Student: A tyrosine on one of the target's helices stands out at this site. It belongs to an ArnR1-like winged helix-turn-helix domain-containing protein from Archaeoglobales, and the binder is a nanobody.

Target, possibly a single domain: MPRKKEGLFDYLDEANVWILKNLKNKKLIYTELMKNSLVSSGAFSTRINQLINLRLVKVEYDQEKRRPFYSLTDTGKRILELLEEIERVHRKVGLGEYRELKEMEKDLKDIM

Starting nanobody: QVQLVESGGGLVQAGGSLRLSCAVSGRTFDLQAMGWFRQAPGKEREFVAGIRRSDGRTYVADSAKGRFTISRDNAKNSVYLQMDSLKPEDTALYYCAALHVDLEELLRQPGFYEYWGQGTQVTVSS

The two are predicted to dock like this:
């Protein structure tokens, strides 16, 4: 049996982070968010409900559009900001510094 | 992409029973819950019963507790509402509906259901 998923980092893979990025500063209906995802519609359904259960994504009824919309919670916004900061730190690694790149990769592994 | 077709409505005397069926077709694998709603003339649409995909738990409105039972048959892609001990106040157009979100508090709220059937009429005479 694989290791039980218990923590936030068990759910912050590339596909879930992409979902969070698609909700940056906007709200979307289910089908638009699914269309922009990197996964099948079945996998998207599982993933979006994981993010809702983690309280990173919320669903609210829009009275004017008369349908539910998906958006980031305050926590989801903060987590995405931190993830983008991690990506920015890694992007500063210069070419030709193999030893430095190996140490940065190790540090990211320990955080993740 | 998802279609819902209700059947099984009709005229029944008070105290009688009916079984409503909802055939579900199309992209069904990303639906997280199914529900039954009803609307009487001049009234707002109200929740009757719901069934959650993830754990199979059912939820029934207070007005129908002990009388109505919701069930699902995954092999037939169908959802059922067994209605017993029917009362004249149960007279309404009954709708089947489907929802993408696995969040219990939303199952009772019609606005969060994205797919709806055309409804089937239930009429309970005195």

Tutor: That is Tyr30, numbering each chain sequentially. The binder's CDR1 meets it along with the target's Ser41, Gly42 and Ser45. CDR3 runs past the target's helical Asn49 and Ile52 to strands carrying Val59 and Arg67. All structures and binding effects here are predicted, not measured. Each candidate is compared with the parent, the best design so far.

Student: Is predicted binding worse or better with D30Q/H100F?

Tutor: Neither, so the parent stays. The binder's Gln30 loses the hydrogen bonds aspartate makes to the target's Tyr30 and Ser45. Phe100, like histidine, lies against Tyr30 and bonds to Asn49 through its backbone. Small packing gains elsewhere may offset the losses.

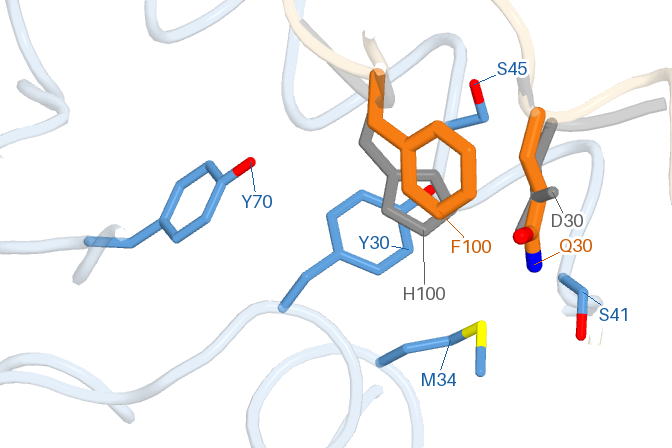
D30Q/H100F near Tyr30, Met34, Ser41 and Ser45, with old side chains gray, new ones orange and target residues blue. Only one of the repeated predictions is pictured each time, with dashes for its possible hydrogen bonds; a bond that most other predictions lack is treated as absent in the text.

Student: Should F29H/D102N be considered a downgrade from the parent?

Tutor: No, a predicted upgrade, and it becomes the parent. The binder's Phe29 only rests against the target's Ser41 and Gly42, whereas His29 hydrogen-bonds to Ser41 and the Gly42 backbone. Asn102 keeps aspartate's contacts with the target's Asn49 and adds a hydrogen bond to Asn53. Both plausibly suit this polar surface, though their contributions cannot be separated.

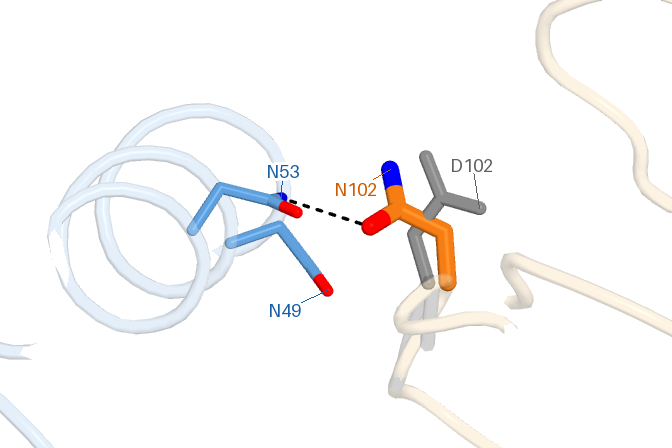
D102N beside the target's Asn49 and Asn53.

Student: Is L103Y/E114W expected to be deleterious to binding?

Tutor: Yes, severely. In the parent, Leu103 packs against the target's Ile52, and Glu114 forms a salt bridge with its Arg67. Both substitutions add bulk, and tryptophan cannot pair charges. No reliable binding arrangement emerges, so neither can be singled out.

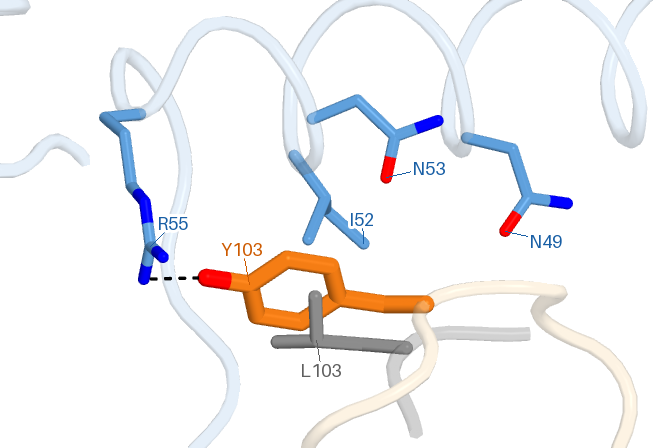
L103Y with the target's Asn49, Ile52, Asn53 and Arg55.

Student: Does R27K/H29K retain less predicted affinity than the parent?

Tutor: No, about the same, and the parent is kept. The binder's residue 27 only grazes the target either way. Lys29 gives up histidine's hydrogen bonds and just brushes the target's Gly42, so those bonds may not be essential.

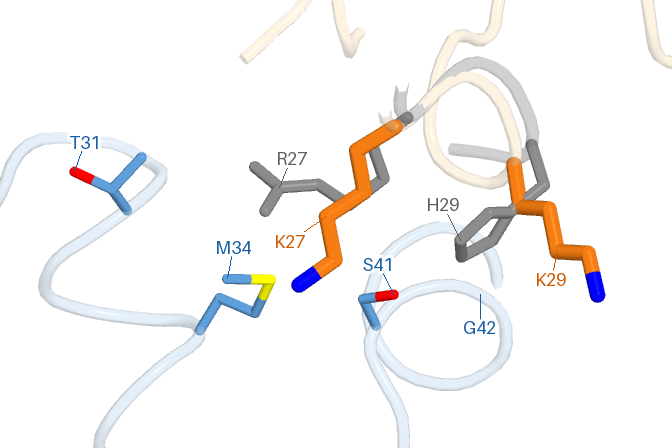
R27K/H29K near the target's Thr31, Met34, Ser41 and Gly42.

Student: Say we engineered L106Y/Q109T into the binder. Gain, loss or no real change?

Tutor: A predicted gain, and both substitutions carry forward. The binder's Leu106 hardly reaches the target's Val59, but Tyr106 packs against it and hydrogen-bonds to its backbone. Tyrosine suits a strand offering both a greasy side chain and a polar backbone. Residue 109 makes no lasting contact before or after, so tyrosine is the likelier contributor, though this pair cannot establish that.

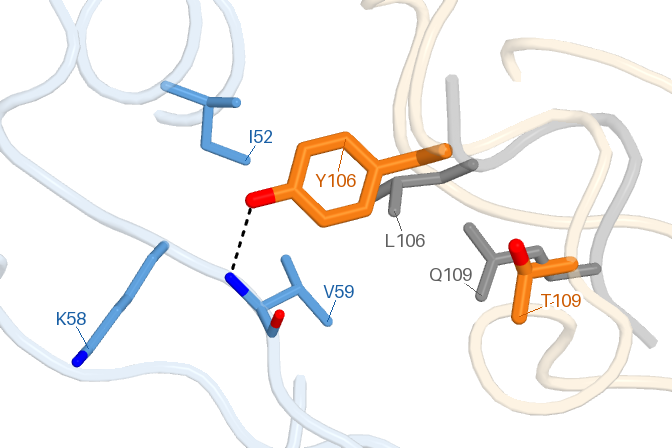
L106Y/Q109T with the target's Ile52, Lys58 and Val59.

Student: Does D30H/E105Y make modelled binding worse or better?

Tutor: Much worse. The binder's His30 trades aspartate's hydrogen bond with the target's Tyr30 for one with Ser41. Tyr105 loses glutamate's salt bridge to the target's Arg55, on a loop, and finds no stable replacement. Either loss could matter.

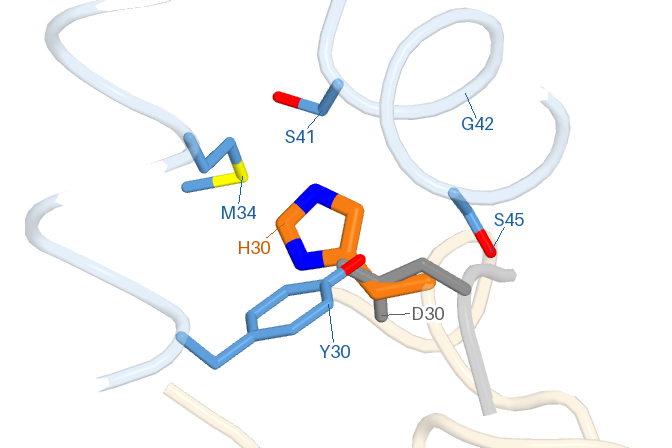
D30H among the target's Tyr30, Met34, Ser41, Gly42 and Ser45.

Student: Would Y106I count as a downgrade?

Tutor: Yes, a large one in the predictions. The binder's Ile106 keeps neither the packing nor the hydrogen bond with the target's Val59, and Asn102 stops packing against Asn49. Hydrophobicity alone seems insufficient: isoleucine is shorter and has no hydroxyl.

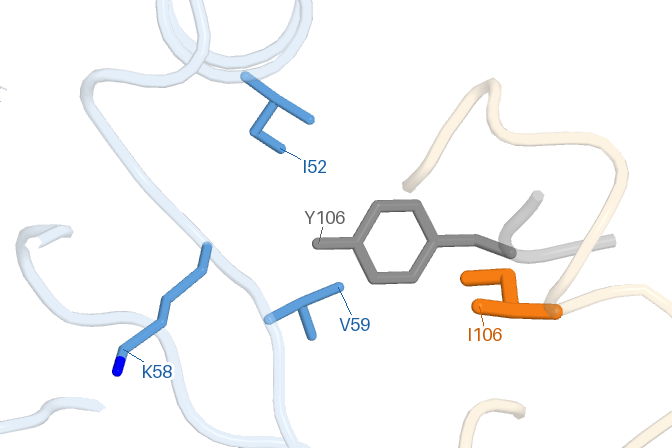
Y106I with the target's Ile52, Lys58 and Val59.

Student: Is H29S/V101I deleterious?

Tutor: Yes, it is predicted to weaken binding. The binder's Ser29 merely skims the target's Ser41, losing histidine's hydrogen bond. Ile101 still touches the target's Ile52 but exchanges valine's contact with Tyr70 for Val59. The cost could come from either substitution.

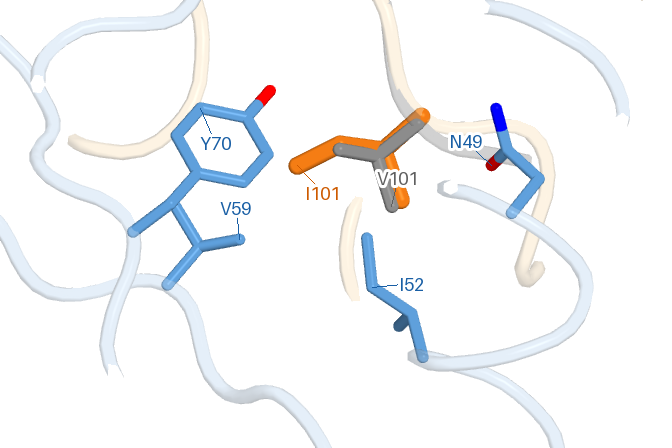
V101I among the target's Asn49, Ile52, Val59 and Tyr70.

Student: Does L103Y alone retain less affinity than the parent?

Tutor: Yes, far less is predicted. The binder's Tyr103 leaves the target's Ile52 and only grazes Asn53 and Arg55. Binder Asp30 also loses its backbone bond to Ser45, and Asn102 its packing on Asn49. Leucine appears to fit this hydrophobic spot where a long aromatic does not, which could account for the earlier L103Y/E114W result.

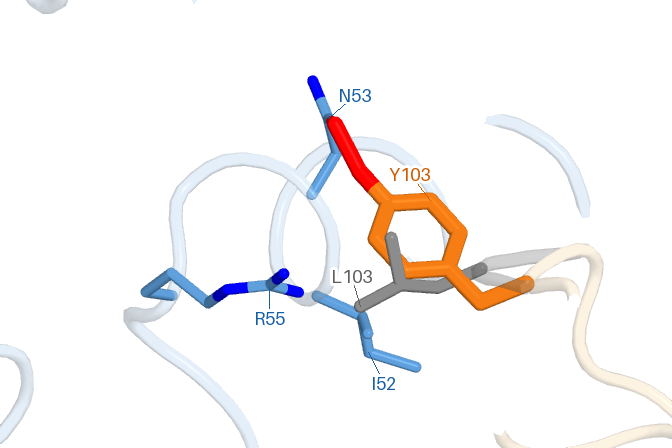
L103Y near the target's Ile52, Asn53 and Arg55.

Student: Suppose we introduce E105I/F112W. Gain, loss or no real change?

Tutor: A heavy predicted loss, with no trustworthy model of the complex. Isoleucine cannot keep the binder's salt bridge from Glu105 to the target's Arg55. Tryptophan enlarges the ring at 112, which lies against the target's Val59 and Glu60. Both candidates lacking Glu105 fare very poorly, hinting that its charge matters, but each carries a second substitution.

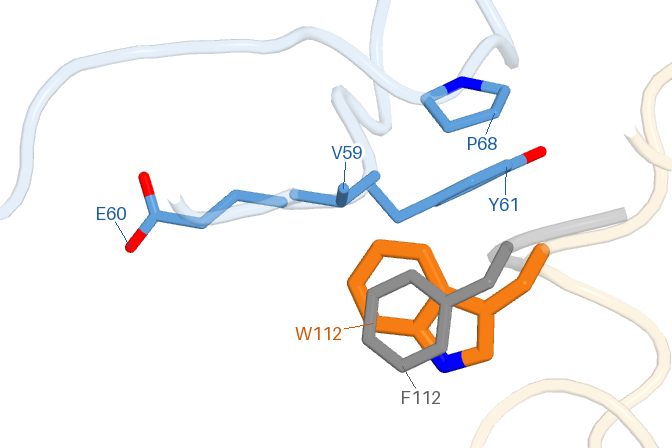
F112W beside the target's Val59, Glu60, Tyr61 and Pro68.

Student: Is binding worse or better with F112G?

Tutor: Better, by prediction, and this is the new parent. The binder's Gly112 gives up phenylalanine's packing on the target's Val59 and Glu60, barely reaching Val59 and Pro68. His29 also loses packing on Ser41, and Asp30 its backbone bond to Ser45. The contacts do not explain the gain. Perhaps glycine lets CDR3 settle more comfortably.

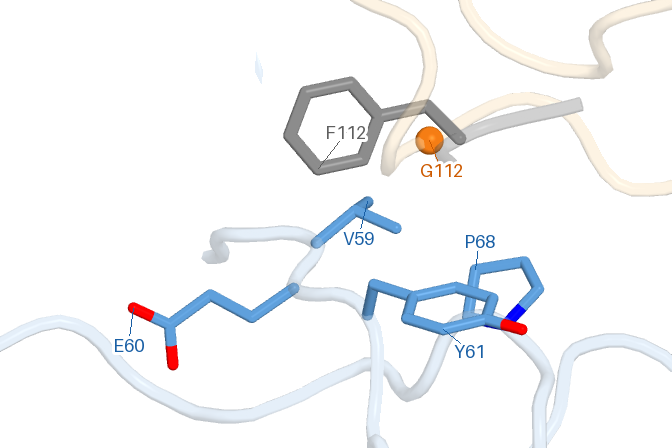
F112G beside the target's Val59, Glu60, Tyr61 and Pro68.

Student: Should we regard Y106F as a downgrade?

Tutor: Yes, a steep predicted one, and the binder's placement becomes uncertain. In the parent, Tyr106 packs on the target's Ile52 and Val59 and bonds to the Val59 backbone. Phenylalanine lacks only the hydroxyl, which suggests that this hydrogen bond anchors the ring.

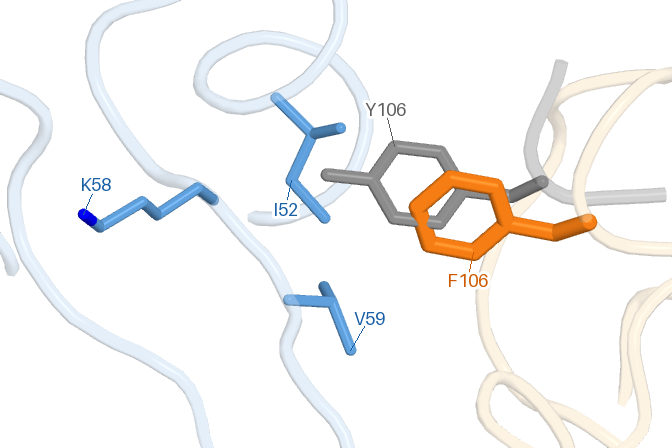
Y106F with the target's Ile52, Lys58 and Val59.

Student: Is H29S/G112L expected to harm binding?

Tutor: Yes, it is deleterious. The binder's Ser29 loses the hydrogen bond to the target's Ser41 and holds no contact. Leu112 restores packing on the target's Val59 and Glu60, yet the pair still falls behind. That fits a preference for little bulk at 112, though serine could be responsible.

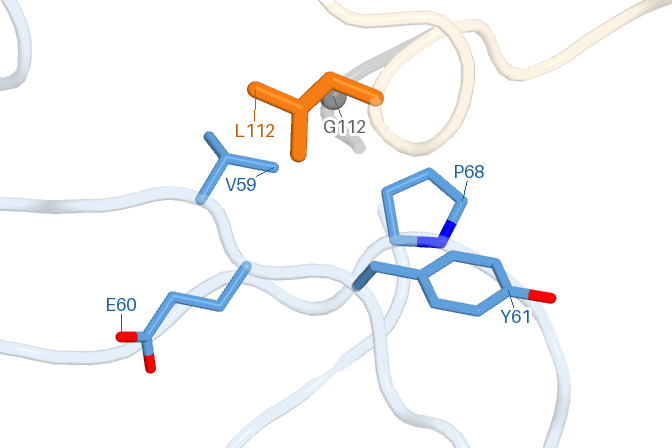
G112L beside the target's Val59, Glu60, Tyr61 and Pro68.

Student: Does V101L hold less predicted affinity than the parent?

Tutor: Yes, less. The binder's Val101 packs on the target's Ile52, while Leu101 also reaches Val59 and Tyr70. However, the binder's Leu103 loses its own contact with Ile52. The larger side chain may gain its contacts by displacing a useful neighbour.

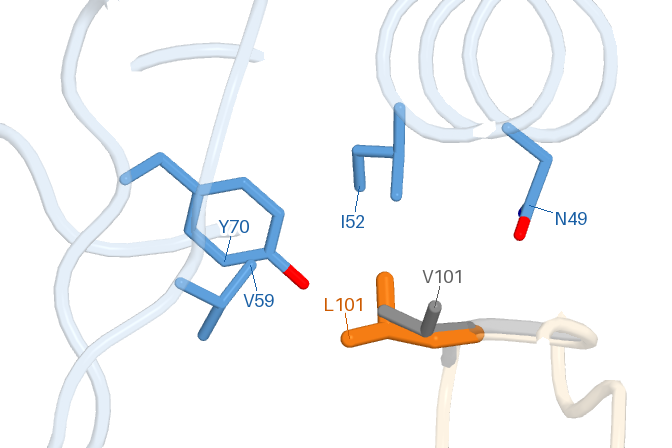
V101L among the target's Asn49, Ile52, Val59 and Tyr70.

Student: Say we put H100W into the binder. Gain, loss or no real change?

Tutor: A large predicted loss, without a dependable bound structure. The binder's His100 lies against the target's Tyr30 and bonds through its backbone to Asn49. Phenylalanine keeps both contacts in the earlier pair, so a single ring seems to fit where tryptophan's two may not.

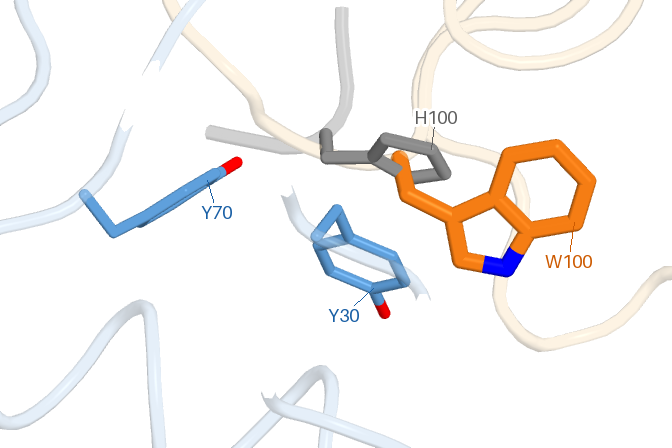
H100W near the target's Tyr30 and Tyr70.

Student: Is computed binding worse or better with V101T?

Tutor: Far worse. Threonine is about valine's size but swaps a methyl for a hydroxyl. The binder's Thr101 hydrogen-bonds to the target's Asn49 and stops packing on Ile52. Together with the leucine result, this suggests the position needs to be both compact and nonpolar.

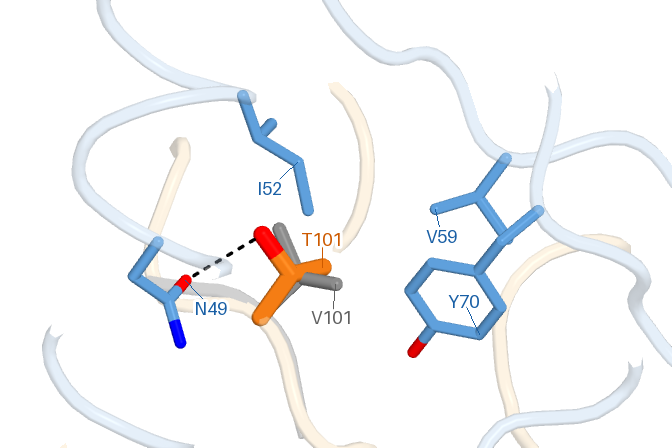
V101T among the target's Asn49, Ile52, Val59 and Tyr70.

Student: Is Y106S a downgrade from the parent?

Tutor: Yes, a major predicted downgrade, with no convincing placement on the target. Serine has a hydroxyl, but presumably lacks the reach to bond to the target's Val59 backbone, and it has no ring to cover Ile52 and Val59. The binder seems to need both parts of tyrosine.

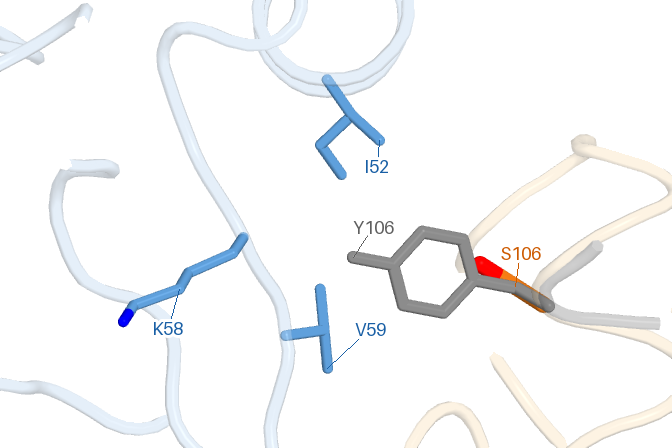
Y106S with the target's Ile52, Lys58 and Val59.

Student: Is D30M/G111K deleterious?

Tutor: Yes, binding is predicted to weaken. The binder's Met30 packs on the target's Tyr30, Met34, Ser41 and Ser45 but loses aspartate's hydrogen bond to Tyr30. Lys111 rests against the target's Tyr61, which glycine scarcely touches. Wider contact may not repay the lost bond, or lysine may constrain the loop.

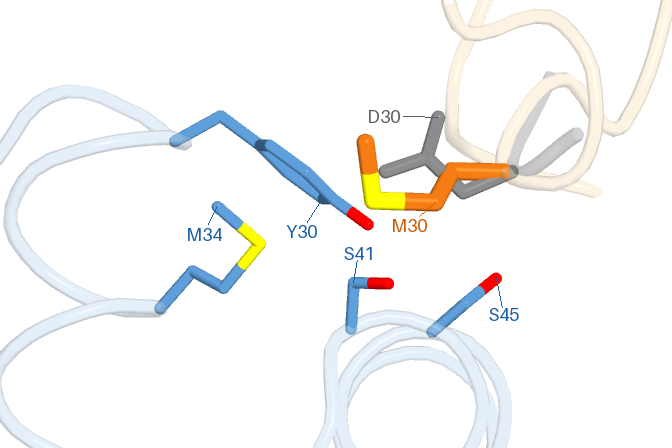
D30M among the target's Tyr30, Met34, Ser41 and Ser45.

Student: Which design is best overall?

Tutor: The one carrying F29H/D102N/L106Y/Q109T/F112G. It is predicted to bind far better than the starting nanobody, with a confidently modelled interface.

Its sequence: QVQLVESGGGLVQAGGSLRLSCAVSGRTHDLQAMGWFRQAPGKEREFVAGIRRSDGRTYVADSAKGRFTISRDNAKNSVYLQMDSLKPEDTALYYCAALHVNLEEYLRTPGGYEYWGQGTQVTVSS

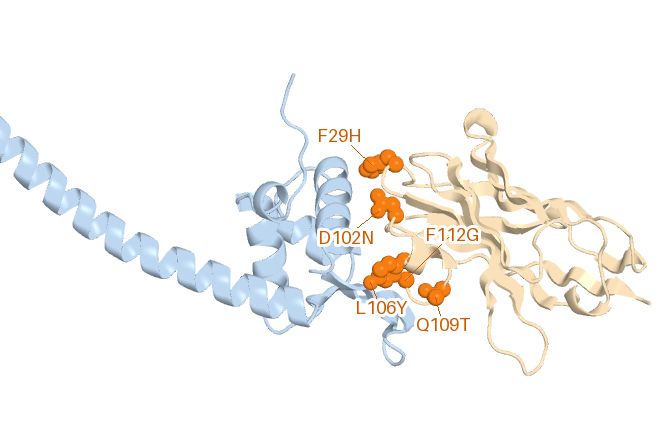
The final complex, with the target pale blue, the binder pale orange and side chains that differ from the start as orange spheres.

Student: What does this target want from a binder?

Tutor: The predictions favor a closely fitted CDR3 over the target's Ile52 and Val59: compact, nonpolar Val101, aliphatic Leu103, and Tyr106 with its hydroxyl reaching the Val59 backbone. They also favor a single ring at binder position 100, against the target's Tyr30, and glycine at 112.

Polar partners surround that core. The binder's His29, Asp30 and Gln32 bond to the target's Ser41, Tyr30 and Ser45, its Asn102 to Asn49 and Asn53, and its Glu105 and Glu114 pair with Arg55 and Arg67. Their individual worth is less certain, since none is changed alone, and positions 29 and 30 each tolerate a replacement within a pair.

The predictions argue against tryptophan at 100, a larger or polar residue at 101, tyrosine at 103, replacing Tyr106, and probably bulk at 112 or losing the charge at 105. Extra contact is no guide by itself to better predicted binding.